# Fitting a minibinder to an SCP domain-containing protein

A surface that mixes hydrocarbon, charge and exposed backbone makes competing demands on a binder, which must cover nonpolar groups without stranding polar ones. The site considered here, on an SCP domain-containing protein from Bacteroidota, presents all three, largely on loops.

Target sequence: MTLGLRAQSGQPTYKDSAFVNALLLQHNTYRAAQQLPQLTWSNDLAADAKAWAVHLAAIDKGDHDQRIRGREGENIWWGTAGAFSYTDMVSFWGSEKKDFVYDVFPNCRKGKSVVGHYTQVIWKNTTSVGCALASNGQTDYLVCRYSPAGNIIGQKPY

The starting minibinder has 94 residues and meets the target mainly through helix 3, with help from helix 1.

Starting sequence: DEEDDEEIERLEELMEELIEELQSGKLSRAEMIAAAERVIAVAERLKELYVKAMPPGMPSIYVSNPEEASEAASDRQFANDVLEAARNLLAQLQ

In silico complex, binder last:
């Protein structure tokens, strides 16, 4: 039980300073390890992320938003509600580093591994991130949006 | 389905050829746009075929757990990554 540490009653998660700080810090930890500029938080991206996370929780499915059409990058995490910290969620994306090969996207991977969450986290030209979480009671869905979008065919992440 | 498997193989080959072409540095801007649009169409069709091939009851609550992912689910994720990367390229070119 978080005693007296809740954000203002009724505030969305993207305005909760603990939520924002955990997600931003973990992203920037991975970026600092690659000597990349830090991301800054965007409430506009977080609002976009919230709309999608609520949708995913309602349909109980981890699908990308096809309507963004490259205007924003998107990472999605989902798992058992309440079982994972915000830092854990970003660390799942960061763990793809073990399979990352420095090369142009999408060839920057070992074999048939999935690395696209990690490469977006450390995409040099991305400057902003905004995230939100929604739950359906059984599953938490975290959506993060990035601008400018990373993971561009034929470009190296950094 | 054997017909689906043959279509998947053809489309995977086409997708690799288009990606190689896009990475070649030899395409004009207009040619890159056209190739990216073709990649999107191929990736969308592959995603449909991979979903059809996925085992029933595929877990939706596990993230980045390769031991629980089927080959079709991993292939679908890669096709989705390529689709989004092509859309990202189009956005950059426009």
């Amino acid at each position: 039980m978080t005693l007296g540490l809740r954000a203002q009653s009724g505030q969305p998660t993207y305005k909760d300073s603990a939520f924002v700080n955990a997600l931003l810090l973990q992203h920037n930890t991975y970026r600092a390890a690659q000597q990349l500029p830090q991301l800054t938080w965007s409430n506009d991206l977080a609002a976009d992320a919230k709309a999608w996370a609520v949708h995913l929780a309602a349909i109980d499915k981890g699908d990308h938003d096809q309507r963004i059409r490259g205007r924003e990058g998107e990472n999605i995490w989902w798992g058992t509600a309440g079982a994972f910290s915000y830092t854990d969620m970003v660390s799942f994306w960061g763990s793809e580093k073990k399979d990352f090969v420095y090369d142009v996207f999408p060839n920057c991977r070992k074999g048939k591994s999935v690395v696209g969450h990690y490469t977006q986290v450390i995409w040099k030209n991305t400057t902003s991130v905004g995230c939100a979480l929604a739950s359906n009671g059984q599953t938490d869905y975290l959506v993060c949006r990035y601008s400018p979008a990373g993971n561009i065919i034929g470009q190296k992440p950094y | 389905d054997e017909e689906d498997d043959e279509e998947i193989e053809r489309l995977e080959e086409l997708m690799e050829e288009l990606i190689e072409e896009l990475q070649s540095g030899k395409l004009s801007r207009a040619e890159m746009i056209a190739a990216a649009e073709r990649v999107i169409a191929v990736a969308e069709r592959l995603k449909e075929l991979y979903v059809k091939a996925m085992p029933p009851g595929m877990p939706s609550i596990y993230v980045s757990n390769p031991e629980e992912a089927s080959e079709a689910a991993s292939d679908r994720q890669f096709a989705n990554d390529v689709l989004e990367a092509a859309r990202n390229l189009l956005a950059q070119l426009q």

Every structure and outcome here is a prediction, and none rests on measured binding. All edits are to the binder, and each design is built from and compared with the working design, meaning the best so far.

## Design 1

What happens when the loop edits p.Ser60Tyr and p.Ile61Ser accompany p.Ala85Ile in helix 3?

The combination is expected to reduce affinity and is dropped. Ala85 sits against target Phe105, Ile152 and Ile153, sharing a backbone hydrogen bond with the last, while both loop residues only graze target Trp78. The variant cannot be placed reliably. Isoleucine may crowd position 85, but its effect is not isolated.

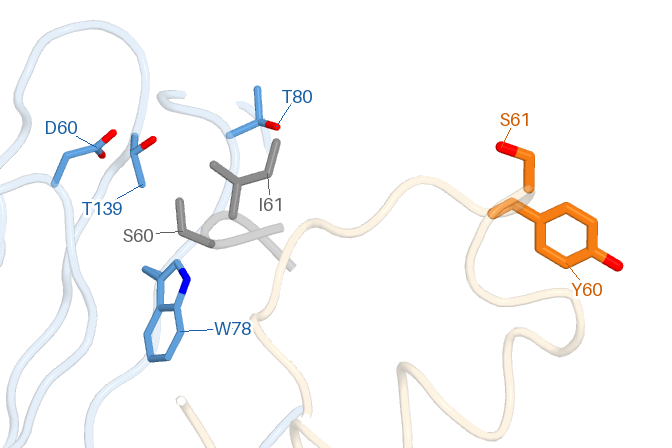
Edits p.Ile61Ser and p.Ser60Tyr overlaid on the earlier pose near target Trp78 and Thr80, with old side chains gray, new ones orange and target residues blue. Each close-up shows one of several predicted models, with close polar atoms joined by dashes; some don't hold up in repeat predictions, and the text doesn't count them.

## Design 2

How do p.Tyr62Leu and p.Val63Met in the loop fare with p.Leu89Ile in helix 3?

Affinity is expected to fall, so the starting design stays. Tyr62 and Val63 only brush target Trp78, whereas Leu89 rests on target Ile152. With no dependable model of the new complex, the cause remains open.

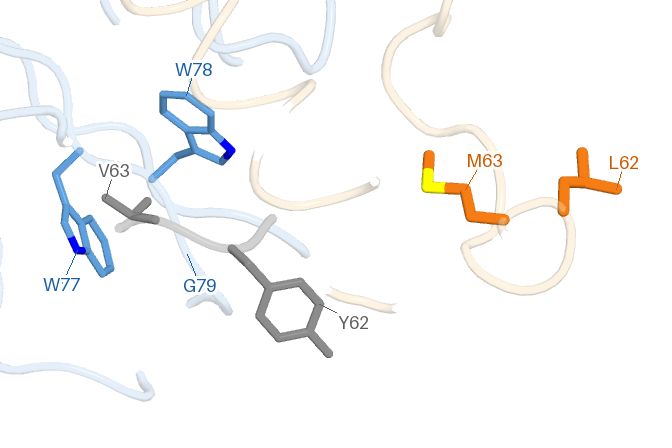
Edits p.Tyr62Leu and p.Val63Met overlaid on the earlier pose, beside target Trp77 and Trp78.

## Design 3

What does p.Ala86Arg do in helix 3?

It is expected to reduce affinity and is set aside. Ala86 lightly touches target Ile153, and the variant's binding position is uncertain. A long, charged side chain probably suits this nonpolar neighborhood poorly.

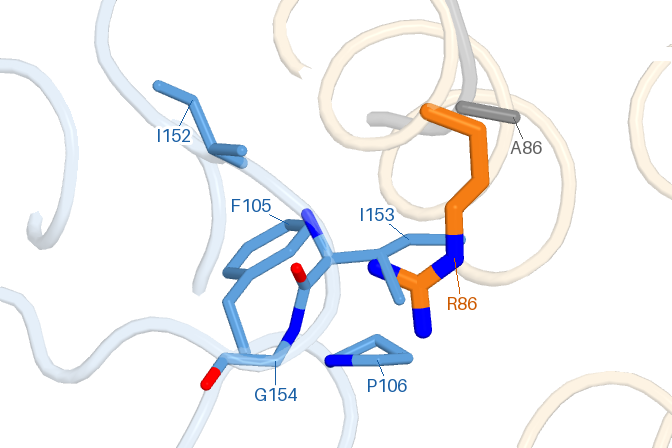
Edit p.Ala86Arg overlaid on the earlier pose, near target Phe105, Ile152 and Ile153.

## Design 4

How does helix 3 respond to p.Arg87Tyr?

This edit is expected to enhance affinity greatly and enters the working design. Arg87 hydrogen-bonds to target Gln66 but presses its positive charge against target Arg69. Tyrosine gives up the hydrogen bond and keeps the packing, plausibly replacing repulsion with an aromatic face that suits arginine.

Elsewhere, binder Glu12 gains a salt bridge to target Lys112 and binder Ser64 meets target Trp77, although binder Lys47 now brings another positive charge near target Arg69.

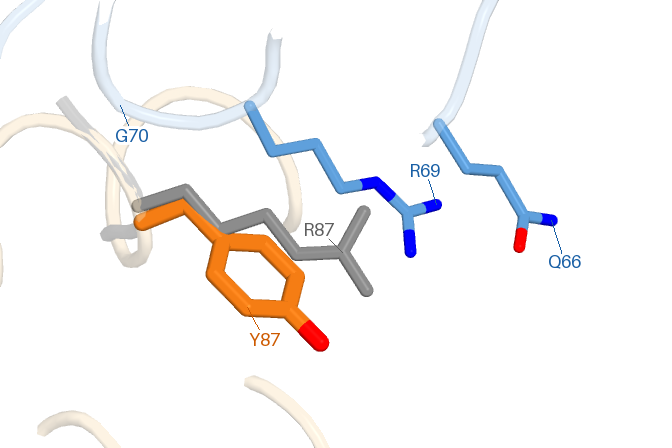
Edit p.Arg87Tyr with target Gln66, Arg69 and Gly70.

## Design 5

What follows from p.Gln23Arg in helix 1 with p.Gln77Met and p.Tyr87Ile in helix 3?

Together they are expected to reduce affinity, and none is kept. Arg23 gains a salt bridge to target Asp103 but lacks glutamine's hydrogen bond to target Asn107. Met77 and Ile87 still meet target Val114 and Arg69, respectively. Losing either the hydrogen bond or the aromatic ring could be responsible.

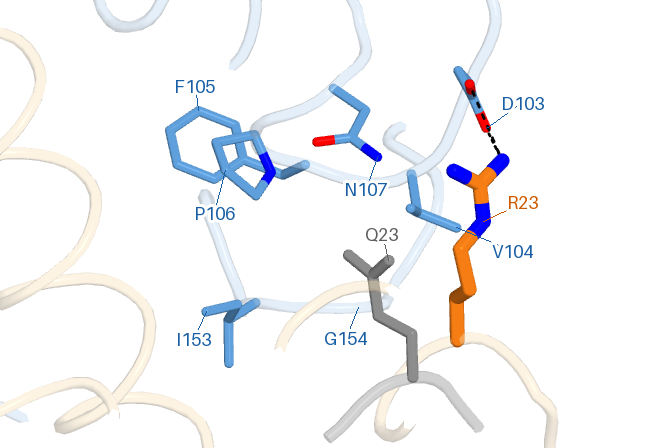
Edit p.Gln23Arg with target Asp103, Val104 and Asn107.

## Design 6

What is the effect of p.Asp81Leu in helix 3?

A large reduction in affinity is expected, so aspartate stays. Asp81 skims target Phe105, Val114 and Gly116, and leucine settles against that glycine. These contacts do not explain the loss, though they show that added nonpolar packing need not help.

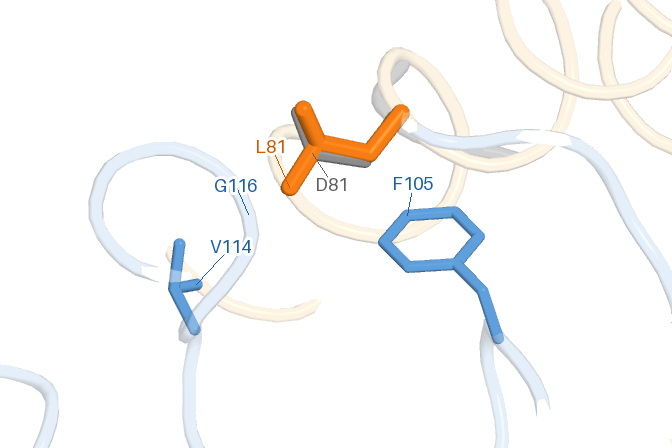
Edit p.Asp81Leu with target Phe105, Val114 and Gly116.

## Design 7

Where do the loop edits p.Tyr62Arg and p.Ser64Asn lead when joined by p.Tyr87Arg?

They are expected to reduce affinity sharply and are discarded. In the working design, Tyr62 and Ser64 form backbone hydrogen bonds with target Thr80 and Trp78, respectively. No trustworthy arrangement emerges for the variant. Restoring Arg87 may revive the repulsion with target Arg69, though the loop edits could also contribute.

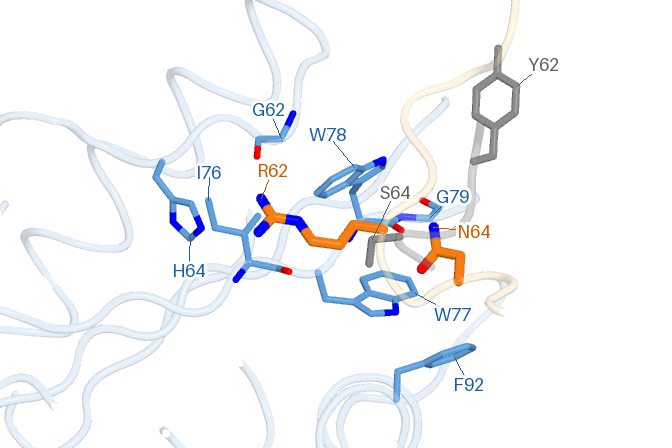
Edits p.Ser64Asn and p.Tyr62Arg overlaid on the earlier pose, near target Trp77, Trp78 and Phe92.

## Design 8

How does p.Leu22Ala in helix 1 compare?

Expected affinity is about the same, and the working design keeps leucine. Leu22 lies against target Ile153, which alanine scarcely reaches. Binder Leu89 picks up contact with that isoleucine, perhaps compensating.

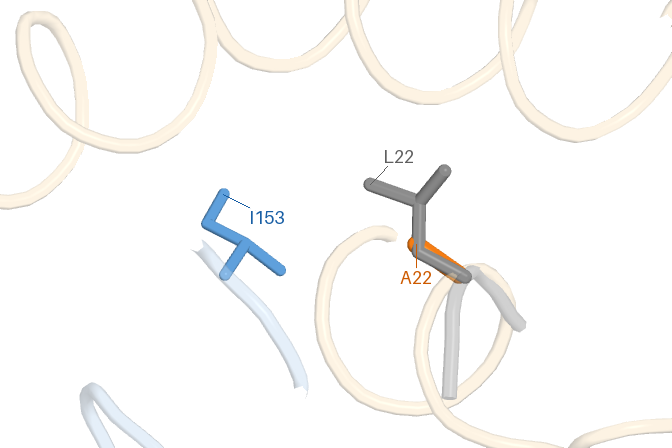
Edit p.Leu22Ala with target Ile153.

## Design 9

What comes of p.Arg76Trp in helix 3?

Tryptophan is expected to enhance affinity and is carried forward. Arg76 pairs with target Asp63 in the starting design, but here neither it nor its replacement holds a steady target contact.

The benefit may be indirect. Binder Met58 gains packing against target Asp60 and Lys61, and binder Gln23 hydrogen-bonds to the backbone of target Phe105, while binder Ser64 loses its packing with target Trp77.

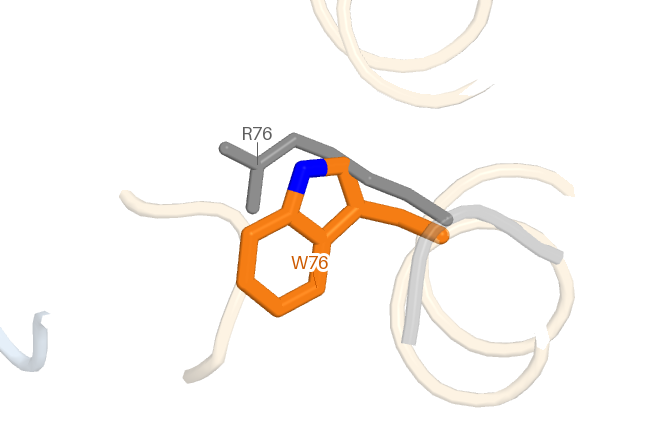
Edit p.Arg76Trp, with no target residue near enough to draw.

## Design 10

Does p.Ile19Arg in helix 1 alter the prediction?

It is expected to reduce affinity, so isoleucine remains. Both side chains contact target Pro106, and arginine adds a hydrogen bond to target Asn107. However, nearby binder Gln23 loses its contacts with target Phe105 and Gly154 while gaining one with Val104. The new bond may not repay that disturbance.

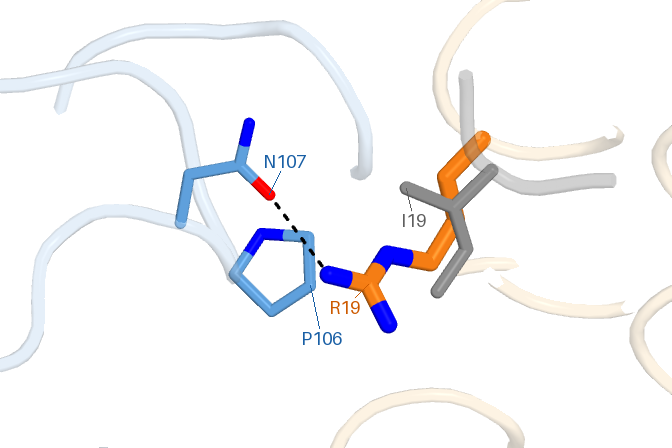
Edit p.Ile19Arg with target Pro106 and Asn107.

## Design 11

What does p.Ile61Tyr do in the loop?

It leaves predicted affinity essentially unchanged and is not adopted. Either residue only brushes target Trp78, so the ring seems to find little to cover. Binder Met58 loses its packing with target Asp60 and Lys61 at no evident net cost.

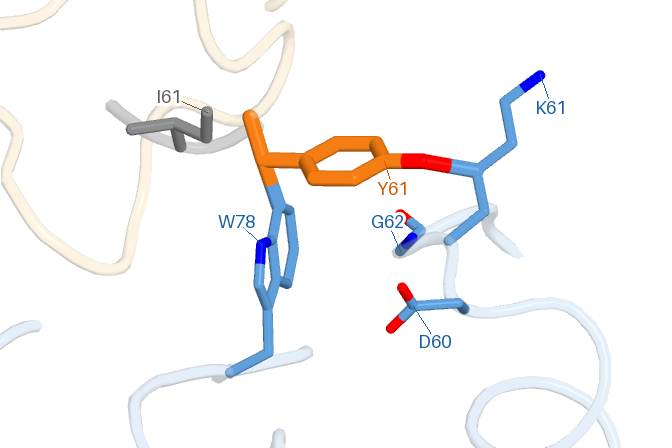
Edit p.Ile61Tyr with target Asp60, Lys61 and Trp78.

## Design 12

And what about the adjacent p.Ser60Gly?

No appreciable change in affinity is expected, and serine stays. Glycine gives up serine's packing against target Trp78, and binder Met58 again loses its contacts. New packing by binder Val63, Ser64 and Leu83, on target Trp78, Trp77 and Arg69 respectively, may offset this.

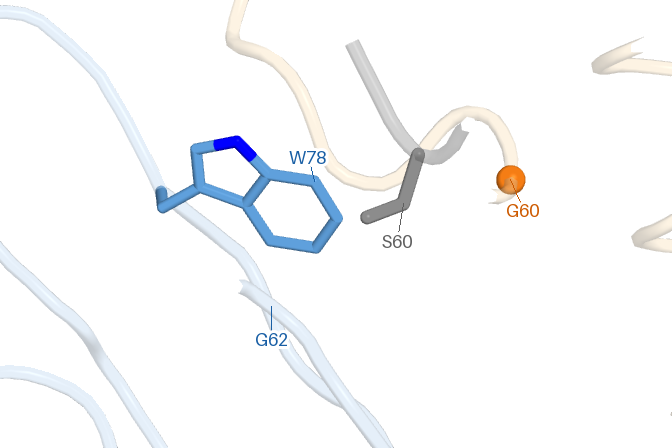
Edit p.Ser60Gly with target Gly62 and Trp78.

## Design 13

How do p.Asp81Glu, p.Ala85Tyr and p.Gln92Asn fare together in helix 3?

The set is expected to reduce affinity severely and is rejected. Asp81 and Ala85 both lie by target Phe105, while Gln92 contacts target Ile152 and hydrogen-bonds to target Gln155. How the variant would sit is unresolved. Extra bulk at 81 or 85 and shorter reach at 92 are all plausible causes.

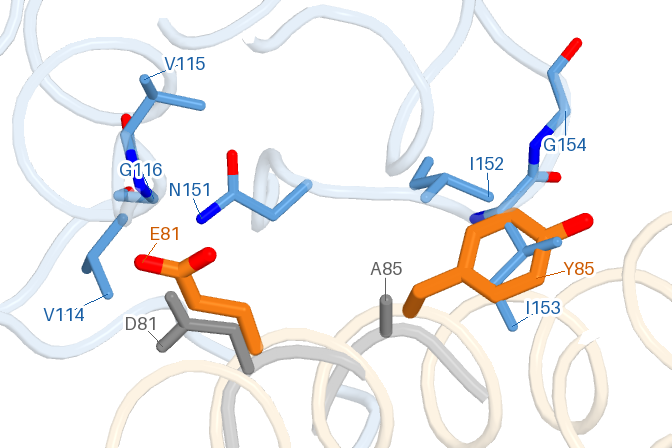
Edits p.Ala85Tyr and p.Asp81Glu overlaid on the earlier pose, near target Val114, Gly116, Ile152 and Ile153.

## Design 14

What results from p.Val63Pro and p.Ser64Asp in the loop with p.Ser74Ile in helix 3?

These edits are expected to enhance affinity, and all three join the working design. The old residues make only glancing contacts. Asp64 now hydrogen-bonds to target Thr80 and rests against target Phe84, while Pro63 has no lasting contact and Ile74 grazes target Lys112 and Val114.

Binder Met58 and Ser60 gain hydrogen bonds with target Trp78, although binder Glu84 loses a salt bridge to target Arg69. Proline may favor a loop shape that positions aspartate, but no single edit can be credited.

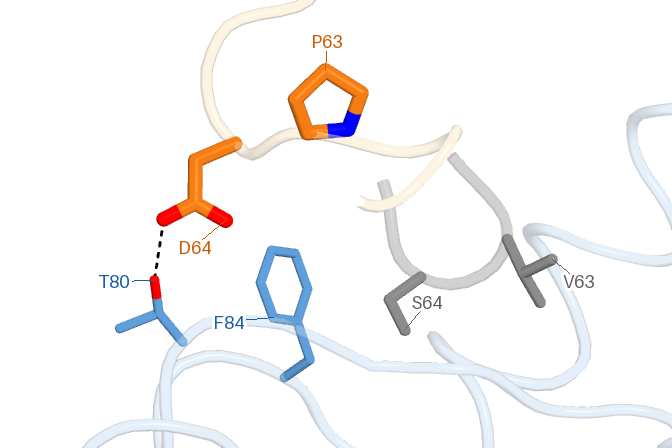
Edits p.Ser64Asp and p.Val63Pro near target Thr80 and Phe84, with the old binder overlaid on the new pose.

## Design 15

What happens with p.Ser60Trp in the loop plus p.Ile74Phe and p.Asn88Tyr in helix 3?

Expected affinity drops steeply, so the working design stands. Trp60 lies against target Trp78 without serine's hydrogen bond, and Phe74 meets target Val114. Tyr88 trades asparagine's bonds to the backbone of target Gly150 and Asn151 for one to the backbone of target Glu72, with new packing around it. The rings may fail to repay the lost polar contacts, though their effects cannot be separated.

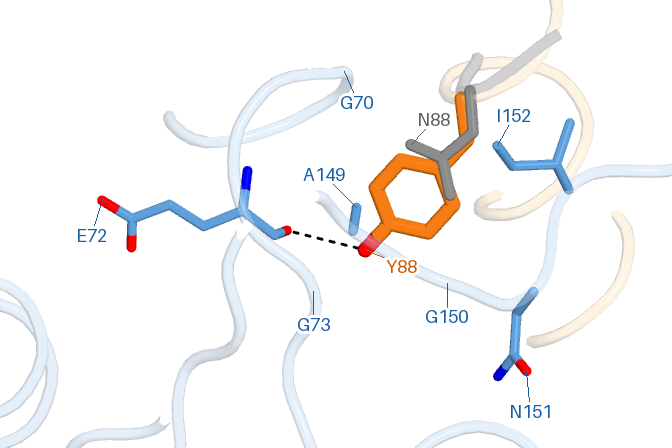
Edit p.Asn88Tyr with target Glu72, Gly150, Asn151 and Ile152.

## Design 16

How does p.Asn80Glu in helix 3 affect the design?

Affinity is expected to hold roughly level, and asparagine is retained. Both residues contact target His64. Glutamate adds a salt bridge to target Arg69, but binder Glu44 loses its own, suggesting an even exchange of partners.

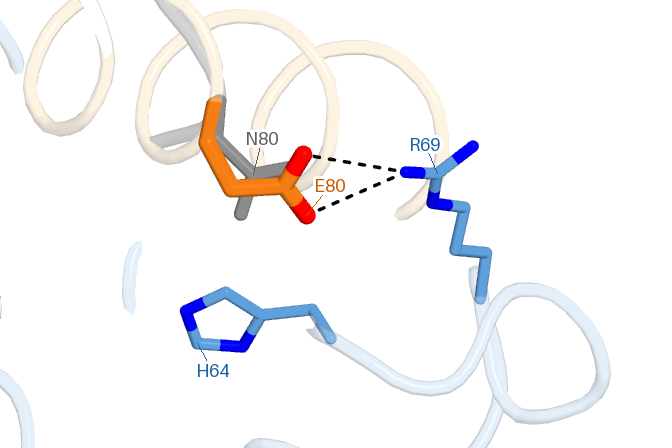
Edit p.Asn80Glu with target His64 and Arg69.

## Design 17

What is predicted for p.Gln23Leu in helix 1?

It is expected to leave affinity much as it is and is not taken up. Gln23 hydrogen-bonds to target Asn107 and the Phe105 backbone, whereas leucine leans on target Val104. Nonpolar packing apparently substitutes for those bonds.

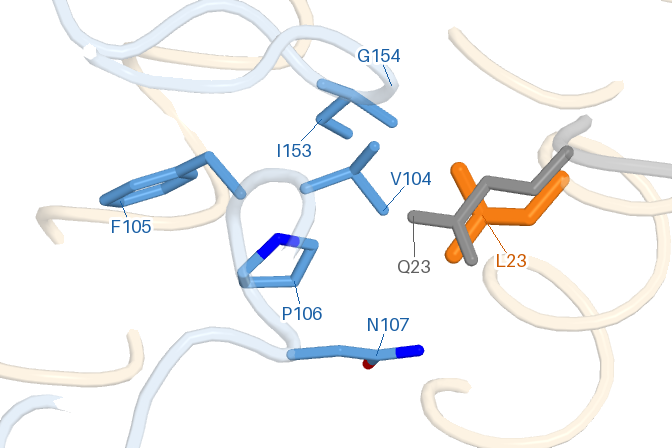
Edit p.Gln23Leu with target Val104, Phe105 and Asn107.

## The resulting binder

The best design overall is design 14, carrying p.Val63Pro, p.Ser64Asp, p.Ser74Ile, p.Arg76Trp and p.Arg87Tyr. Together these are expected to enhance affinity greatly over the start, and the interface is modelled with confidence.

Final sequence: DEEDDEEIERLEELMEELIEELQSGKLSRAEMIAAAERVIAVAERLKELYVKAMPPGMPSIYPDNPEEASEAAIDWQFANDVLEAAYNLLAQLQ

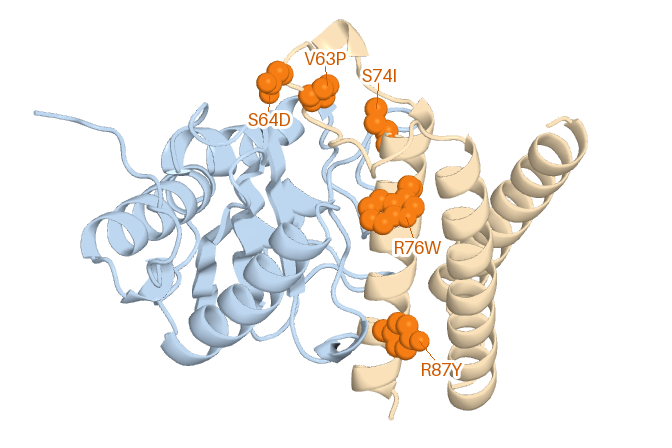
The final complex, with the target pale blue, the binder pale orange and side chains that differ from the start as orange spheres.

## What this target wants

The predictions favor an interface carried by binder helix 3. Small Ala85 fits against target Phe105, Ile152 and Ile153, while the amides Asn88 and Gln92 hydrogen-bond along target residues 150 to 155. Nonpolar binder Ile19, Phe78 and Val82 cover target Pro106.

The clearest preferences are for aromatics over arginine at binder positions 87, facing target Arg69, and 76, which meets target His64 in the final complex. Binder Pro63, Asp64 and Ile74 are favored as a group, with the loop hydrogen-bonded to target Trp78 and Thr80. Binder positions 22, 23, 60, 61 and 80 each tolerate the one substitution tried alone.

The predictions disfavor arginine at binder positions 19 and 86, and strongly disfavor leucine in place of Asp81. They also caution against enlarging binder Ala85 or Asn88, although that evidence comes only from combined edits.